Designing a minibinder for ribosomal protein uL22

The target is large ribosomal subunit protein uL22 from Zixibacteria: MQAKAVARFVRMSDRKLRRVADLVRGRKVPEALQILHFTPKYAAVPLEKTINSATANALNLEGTAKLKAEDLFVKEIYVNGGPTLKRIRAVGMGRAYRIRKRTAHITVTVAETPEKLKTREQELQKQAEKAKTPKRAAKPKTKKVTKKAG

The starting minibinder: SREEFWRTFRKMMELYQLLDKYFGDEADEALDLMVDLMLYFLDNATLSEEIVRRLVEEIRALGDEDNEEYIEELFDTLDEVIELYEEYAANNHN

The predicted pose of the binder on its target:
């Protein structure tokens, strides 16, 4: 299972965000957040918020009551360029000039780790077998032929 | 220790911050190398000597007569990264 979150119109260069995103791609959520803890806030805050939103979305899905953040990893994280905002900045003496403010969009997908997914699949298989073929005592028939015909 | 690992990583990120602060887009190559160095450390718990060598070259290339103080601070910070790493590595290789 997996869940997604998107942060749009982040007032930060997509290149700067993408560099930090590369550091956390593929990591378990707790490790990703640890890395962001040591990252400059201008990049860390938007990425952390988006990862936390994706994690919350995953934990709120029906059938995931026992899912914890440590069971999730950052499957996808990418940053697309958004519109460049053009602003007028007053500089005194009646002068003004244009400045450019870049924006970006962050997309995060979190998913169950392969280990946790494997455990869930095994549990579903057990439930399906239990519903179709109830356990019954095996009838012991032990006649062994250990001799091979040459 | 784990504390020493993250202390080393924090210093690497401080170097990244200084490069970005002082040079911005001019330091794109050095910033990309810093990401590579941090990824290598996160994945392997070691400093890549090759990436460090390339980083030194890129930092030196940013230098001119007008920014010597910035370059000195960058190299001082890189030296501190290496010192913290060596301390971490010595305590982690029982």
């Amino acid at each position: 299972m997996q869940a997604k979150a998107v942060a749009r119109f982040v007032r930060m260069s997509d290149r700067k965000l993408r560099r930090v995103a590369d550091l956390v791609r593929g990591r378990k959520v707790p490790e990703a957040l640890q890395i962001l803890h040591f990252t400059p806030k201008y990049a860390a805050v938007p990425l952390e918020k988006t990862i936390n939103s994706a994690t919350a979305n995953a934990l709120n899905l029906e059938g995931t009551a026992k899912l914890k953040a440590e069971d999730l990893f950052v499957k996808e994280i990418y940053v697309n360029g958004g519109p460049t905002l053009k602003r007028i900045r007053a500089v005194g003496m009646g002068r003004a000039y244009r400045i450019r403010k870049r924006t970006a969009h962050i997309t995060v997908t979190v998913a169950e780790t392969p280990e946790k997914l494997k455990t869930r699949e095994q549990e579903l298989q057990k439930q399906a077998e239990k519903a179709k073929t109830p356990k019954r005592a095996a009838k012991p028939k032990t006649k062994k032929v250990t001799k091979k015909a040459g | 220790s784990r504390e020493e690992f993250w202390r080393t990583f924090r210093k690497m990120m401080e170097l990244y911050q200084l490069l970005d602060k002082y040079f911005g887009d001019e330091a794109d190559e050095a910033l990309d190398l810093m990401v590579d160095l941090m990824l290598y450390f996160l994945d392997n718990a070691t400093l890549s000597e090759e990436i460090v060598r390339r980083l030194v070259e890129e930092i030196r290339a940013l230098g001119d007569e007008d920014n010597e103080e910035y370059i000195e601070e960058l190299f001082d910070t890189l030296d501190e990264v290496i010192e913290l790493y060596e301390e971490y590595a010595a305590n982690n290789h029982n």

All structures and binding effects here were computed rather than measured, and may be mistaken.

1. The first mutant combined Trp6Arg, Asp20Asn and Leu39Val, and predicted binding was greatly reduced. In the starting design, our template, Trp6 lay against the target's Gln34, Ile35 and Phe38, Asp20 paired with target Lys16 and hydrogen-bonded to Tyr42, and Leu39 touched target Leu23. The mutant had no reliable placement, perhaps partly because arginine suits a greasy patch poorly.

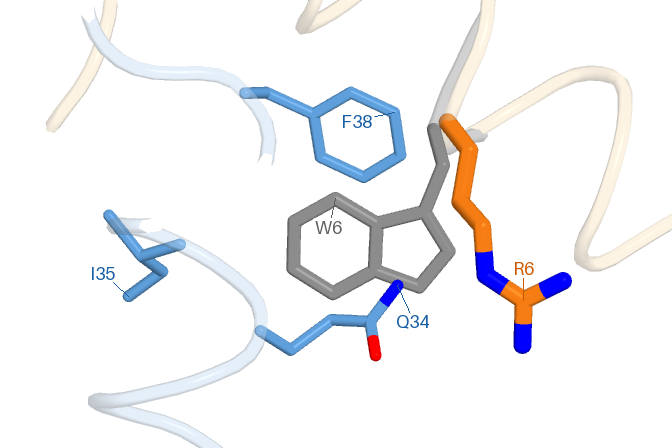
Trp6Arg overlaid on the template's pose near target Gln34, Ile35 and Phe38, with the old side chain gray, the new one orange and target residues blue. In every panel, a dashed line is a polar contact in that particular model; the text counts only contacts that most of the models share.

2. With Trp6Tyr, Asp20Gln and Met38Ile, computed binding went down sharply, and no dependable complex emerged. Tyrosine kept position 6 aromatic but offered less surface, and glutamine lacked the charge that drew Asp20 to target Lys16. Isoleucine also replaced a flexible methionine that had rested on target Leu23. Any of these could have contributed.

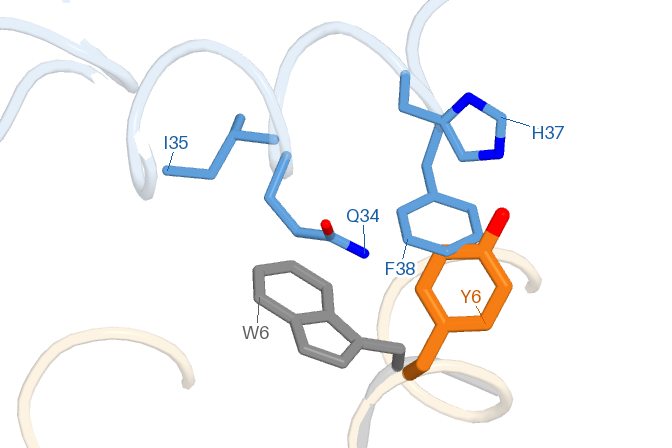
Trp6Tyr overlaid on the template's pose beside target Gln34, Ile35, His37 and Phe38.

3. Met13Ile and Gln17Trp made the binder far less likely to bind, by the model. Met13 had leaned on the target's loop residues Thr39 and Pro40, and Gln17 on Pro40. A branched side chain and a bulky ring may have fitted that loop badly, though the mutant's position was too uncertain to tell.

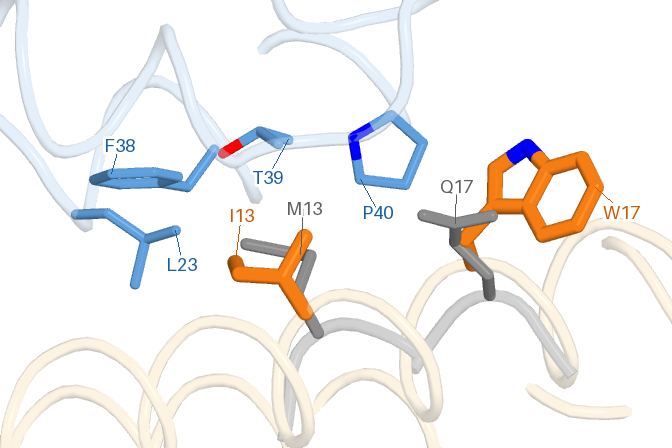
Met13Ile and Gln17Trp with target Leu23, Phe38, Thr39 and Pro40.

4. Trp6Leu, Met38Leu and Asp43Glu were expected to reduce affinity severely, leaving no trustworthy pose. Each mutation preserved hydrophobicity or charge, but leucine could cover less of the target's Ile35 and Phe38 than tryptophan, and glutamate lengthened the side chain that had formed a salt bridge with target Arg27. Shape may have mattered as much as chemical class.

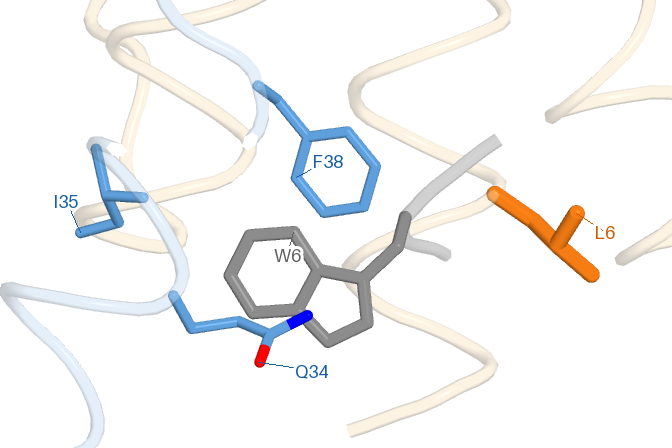
Trp6Leu overlaid on the template's pose near target Gln34, Ile35 and Phe38.

5. Together, Phe9Met, Leu31Ala and Asp43Pro were predicted to destabilize the complex greatly. Phe9 had nestled against target Ile35 and Phe38, and Leu31 against target Arg19. The model could not place this mutant with confidence. Besides losing packing surface, it gave up the acid facing target Arg27 for proline, which tends to disrupt helices.

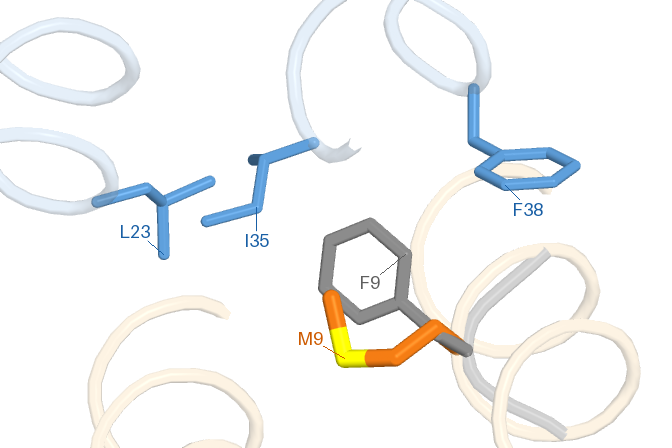
Phe9Met overlaid on the template's pose with target Leu23, Ile35 and Phe38.

6. Asp28Tyr, Asp32Glu and Asp43Trp sent computed binding far down. All three aspartates, on the binder's second helix, had formed salt bridges with the target: Asp28 with Arg15 and Arg19, Asp32 with Arg19, and Asp43 with Arg27. Trading two acids for large rings plausibly weakened the attraction to this basic surface, but no clear pose was available to check.

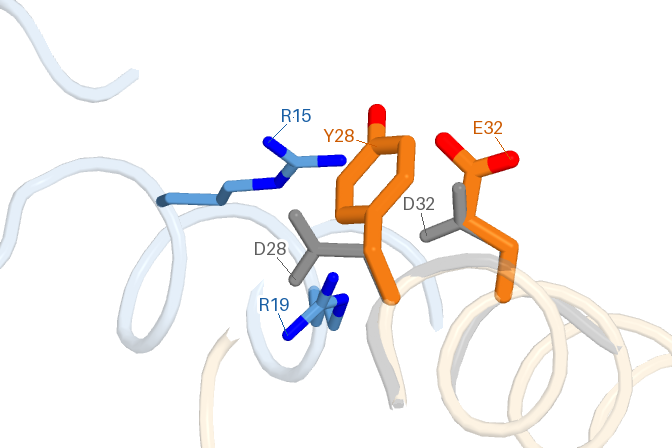
Asp28Tyr and Asp32Glu overlaid on the template's pose beside target Arg15 and Arg19.

7. With Arg10Lys and Asp28Asn, predicted binding was improved, and this mutant became the template. Lys10 lay on target Phe38 as arginine had. Asn28 still touched target Arg15 but exchanged its salt bridges for a hydrogen bond to Arg19, while the binder's Asp32 now paired with both arginines. That may have compensated for the lost charge, but the contacts did not clearly explain the gain or show which mutation produced it.

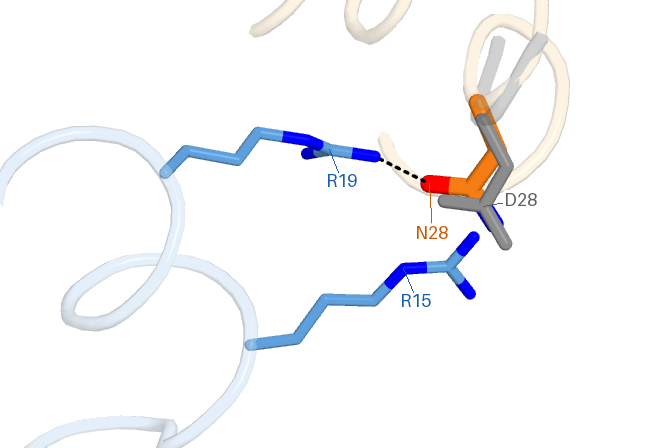
Asp28Asn with target Arg15 and Arg19.

8. Lys10Ile, Met13Phe and Leu31Glu were expected to reduce affinity drastically, and the binding arrangement became uncertain. Position 10 lost its long chain beside target Phe38, and a rigid ring replaced the methionine at target Thr39 and Pro40. Glutamate might seem a natural partner for target Arg19, but it sacrificed the nonpolar surface that Leu31 had laid against that residue.

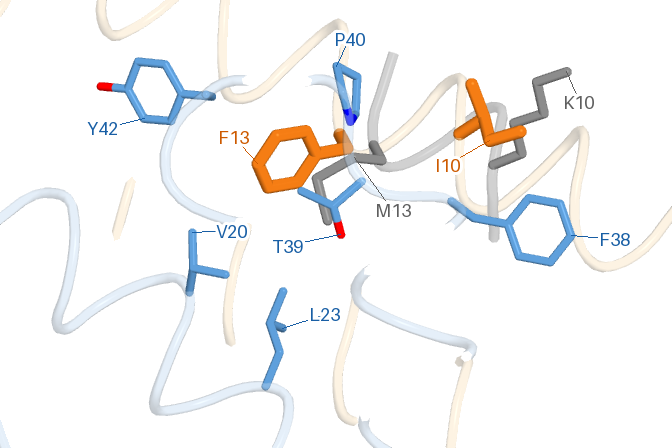
Met13Phe and Lys10Ile among target Val20, Leu23, Phe38, Thr39, Pro40 and Tyr42.

9. The mutant carrying Leu31Phe, Asp32Ala and Leu42Met was much less likely to bind, by the model, and had no credible pose. Alanine removed the acid shared by target Arg15 and Arg19, possibly a costly loss now that position 28 was neutral. The other mutations reshaped the packing of Leu31 on target Arg19 and of Leu42 on target Arg27 and Ile35.

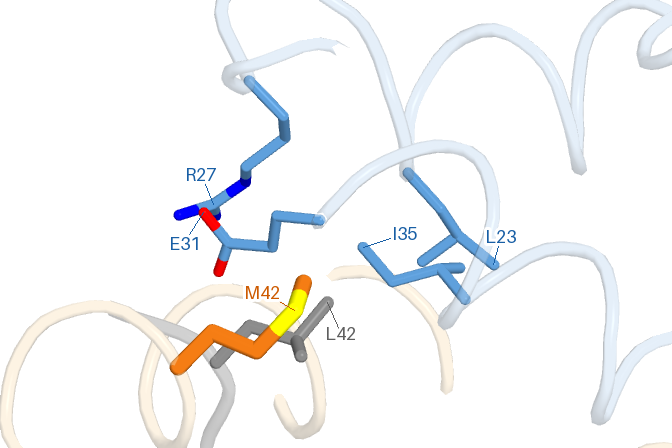
Leu42Met with target Leu23, Arg27, Glu31 and Ile35.

10. Phe9Trp, Asp20Glu and Leu39Ile reduced predicted binding. Trp9 kept the contacts with target Ile35 and Phe38, reached Leu23 and hydrogen-bonded to the Phe38 backbone. Ile39 touched target Asp22 as well as Leu23. Glu20, however, left target Lys16 and Tyr42 for a salt bridge with Lys41. The added contacts may not have made up for that switch, or the larger ring may have been a strain.

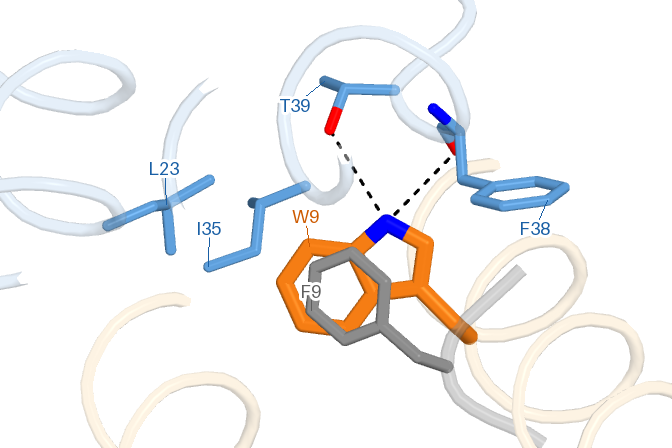
Phe9Trp with target Leu23, Ile35, Phe38 and Thr39.

11. Phe9Gly, Asp32Ser and Leu42Glu were predicted to destabilize the complex severely, and no convincing structure resulted. Both Phe9 and Leu42 had packed against target Ile35, so swapping them for glycine and an acid probably undermined that hydrophobic contact. Serine also could not reproduce Asp32's salt bridges to target Arg15 and Arg19.

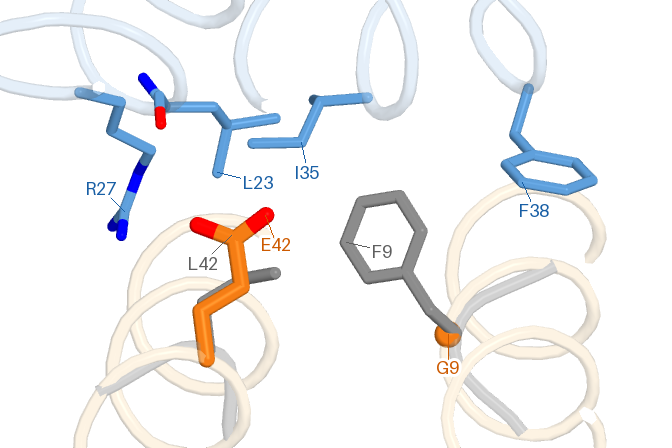
Leu42Glu and Phe9Gly overlaid on the template's pose near target Leu23, Arg27, Ile35 and Phe38.

12. After Phe9Tyr, Val35Tyr and Asp43Gln, computed binding fell steeply. Val35 had made a compact contact with target Arg19, where tyrosine may have been too large. The mutant also brought a hydroxyl toward target Ile35 and Phe38 and removed the charge facing Arg27. Without a reliable pose, these explanations remained guesses.

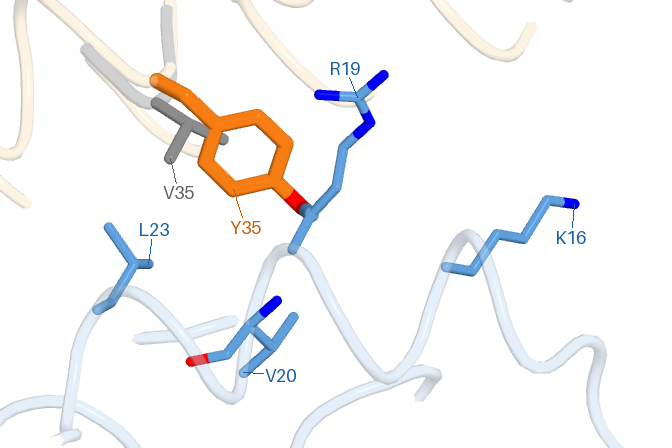
Val35Tyr with target Lys16, Arg19, Val20 and Leu23.

13. Trp6Ser, Asn28Arg and Leu39Asp greatly reduced predicted binding, with no well-defined complex. Each had a plausible cost. Serine stripped away the ring covering target Gln34, Ile35 and Phe38, arginine put a positive charge beside target Arg15 and Arg19, and aspartate put a negative one where leucine had met the nonpolar target Leu23.

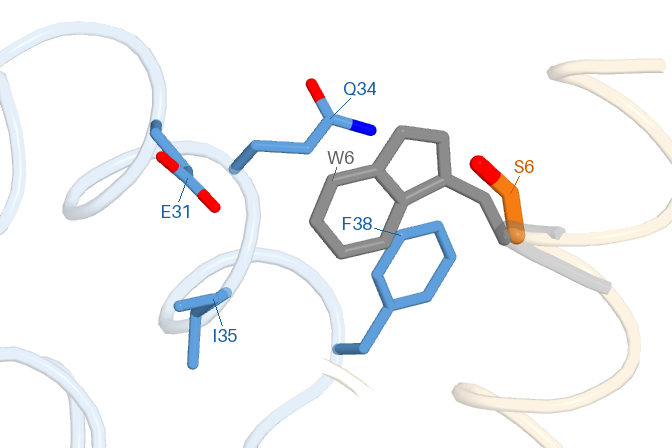
Trp6Ser overlaid on the template's pose beside target Glu31, Gln34, Ile35 and Phe38.

14. Asp20Glu, Asn28Asp and Leu39Glu were expected to reduce affinity by a wide margin. Asp28 regained its salt bridges to target Arg15 and Arg19, and the binder's Val35 picked up target Leu23. But Glu20 held target Tyr42 without Lys16, and Glu39 only grazed target Asp22, Leu23 and Arg27. Lost packing and repulsion from Asp22 may have outweighed the restored bridges.

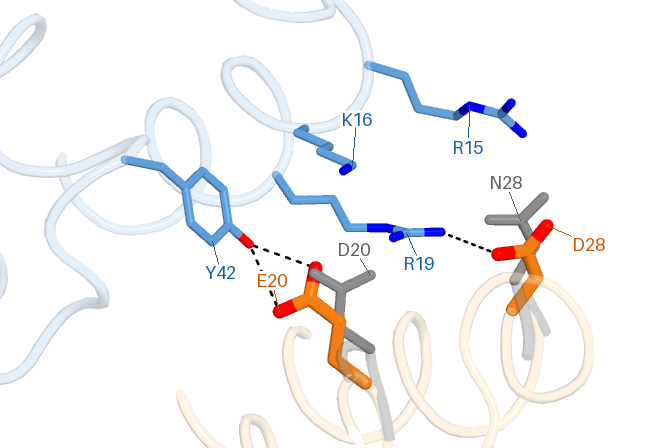
Asn28Asp and Asp20Glu with target Arg15, Lys16, Arg19 and Tyr42.

15. Leu39Ile, Glu80Gln and Ile82Phe were expected to enhance affinity, and this mutant became the template. Ile39 kept the contact with target Leu23 and added Asp22, as in mutant 10, but here Phe9 and Asp20 were intact. Positions 80 and 82, on the binder's fourth helix, made no lasting target contact before or after. Better packing at 39 was a plausible cause, though indirect effects from the other two could not be excluded.

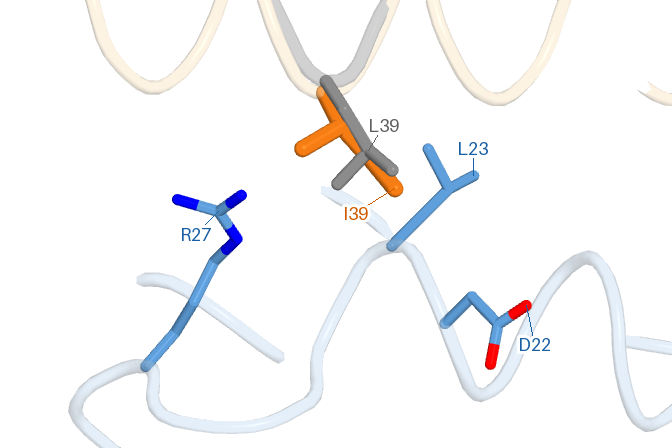
Leu39Ile with target Asp22, Leu23 and Arg27.

16. With Tyr16Gln, Asp32Asn and Val35Ala, computed binding went down heavily, and the model found no dependable placement. All three positions had engaged target Arg19, Tyr16 and Val35 through packing and Asp32 through a salt bridge, alongside its bridge to Arg15. Shrinking two side chains and neutralizing the third probably left Arg19 poorly held.

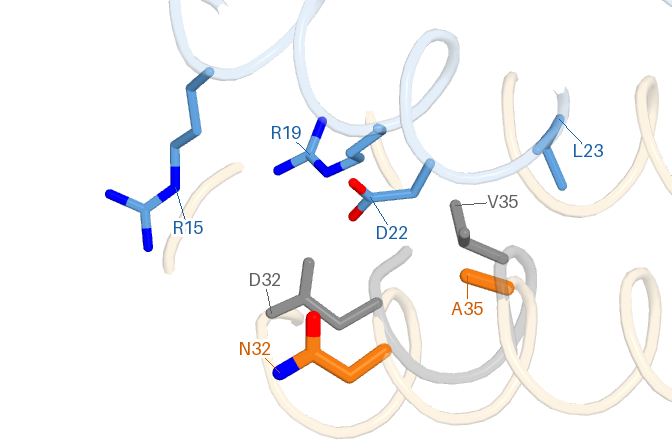
Val35Ala and Asp32Asn with target Arg15, Arg19, Asp22 and Leu23.

The best design was mutant 15, carrying Arg10Lys, Asp28Asn, Leu39Ile, Glu80Gln and Ile82Phe. Its interface was modelled with confidence, and its predicted binding was greatly improved over the start.

Its sequence: SREEFWRTFKKMMELYQLLDKYFGDEANEALDLMVDLMIYFLDNATLSEEIVRRLVEEIRALGDEDNEEYIEELFDTLDQVFELYEEYAANNHN

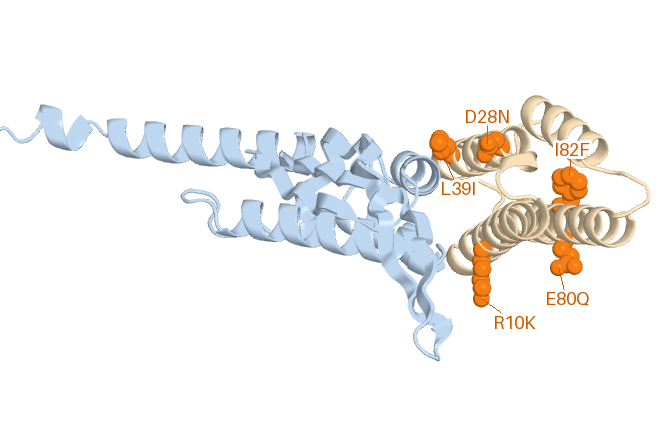
The final complex, with the target pale blue, the binder pale orange and side chains that differ from the start as orange spheres.

Because mutations always came in groups, the lessons for single positions are inferences. On the binder's first helix, the predictions favor aromatic Trp6 and Phe9 against target Ile35 and Phe38, with Lys10 alongside, and flexible Met13 and Gln17 at the target's Thr39–Pro40 loop. On the second helix, they favor hydrophobic Met38 and Ile39 against target Leu23, and Leu42 against target Arg27 and Ile35.

For the target's basic residues, the predictions favor short acids: binder Asp20 for Lys16, Asp32 for Arg15 and Arg19, and Asp43 for Arg27. Target Arg19 also takes packing from binder Tyr16, Leu31 and Val35, and a hydrogen bond from neutral Asn28, so not every partner needs a charge. The combinations to avoid, by these predictions, are those that shrink the aromatic side chains, put charges at hydrophobic positions, crowd in bulky rings, or lengthen or remove the aspartates at 20, 32 and 43.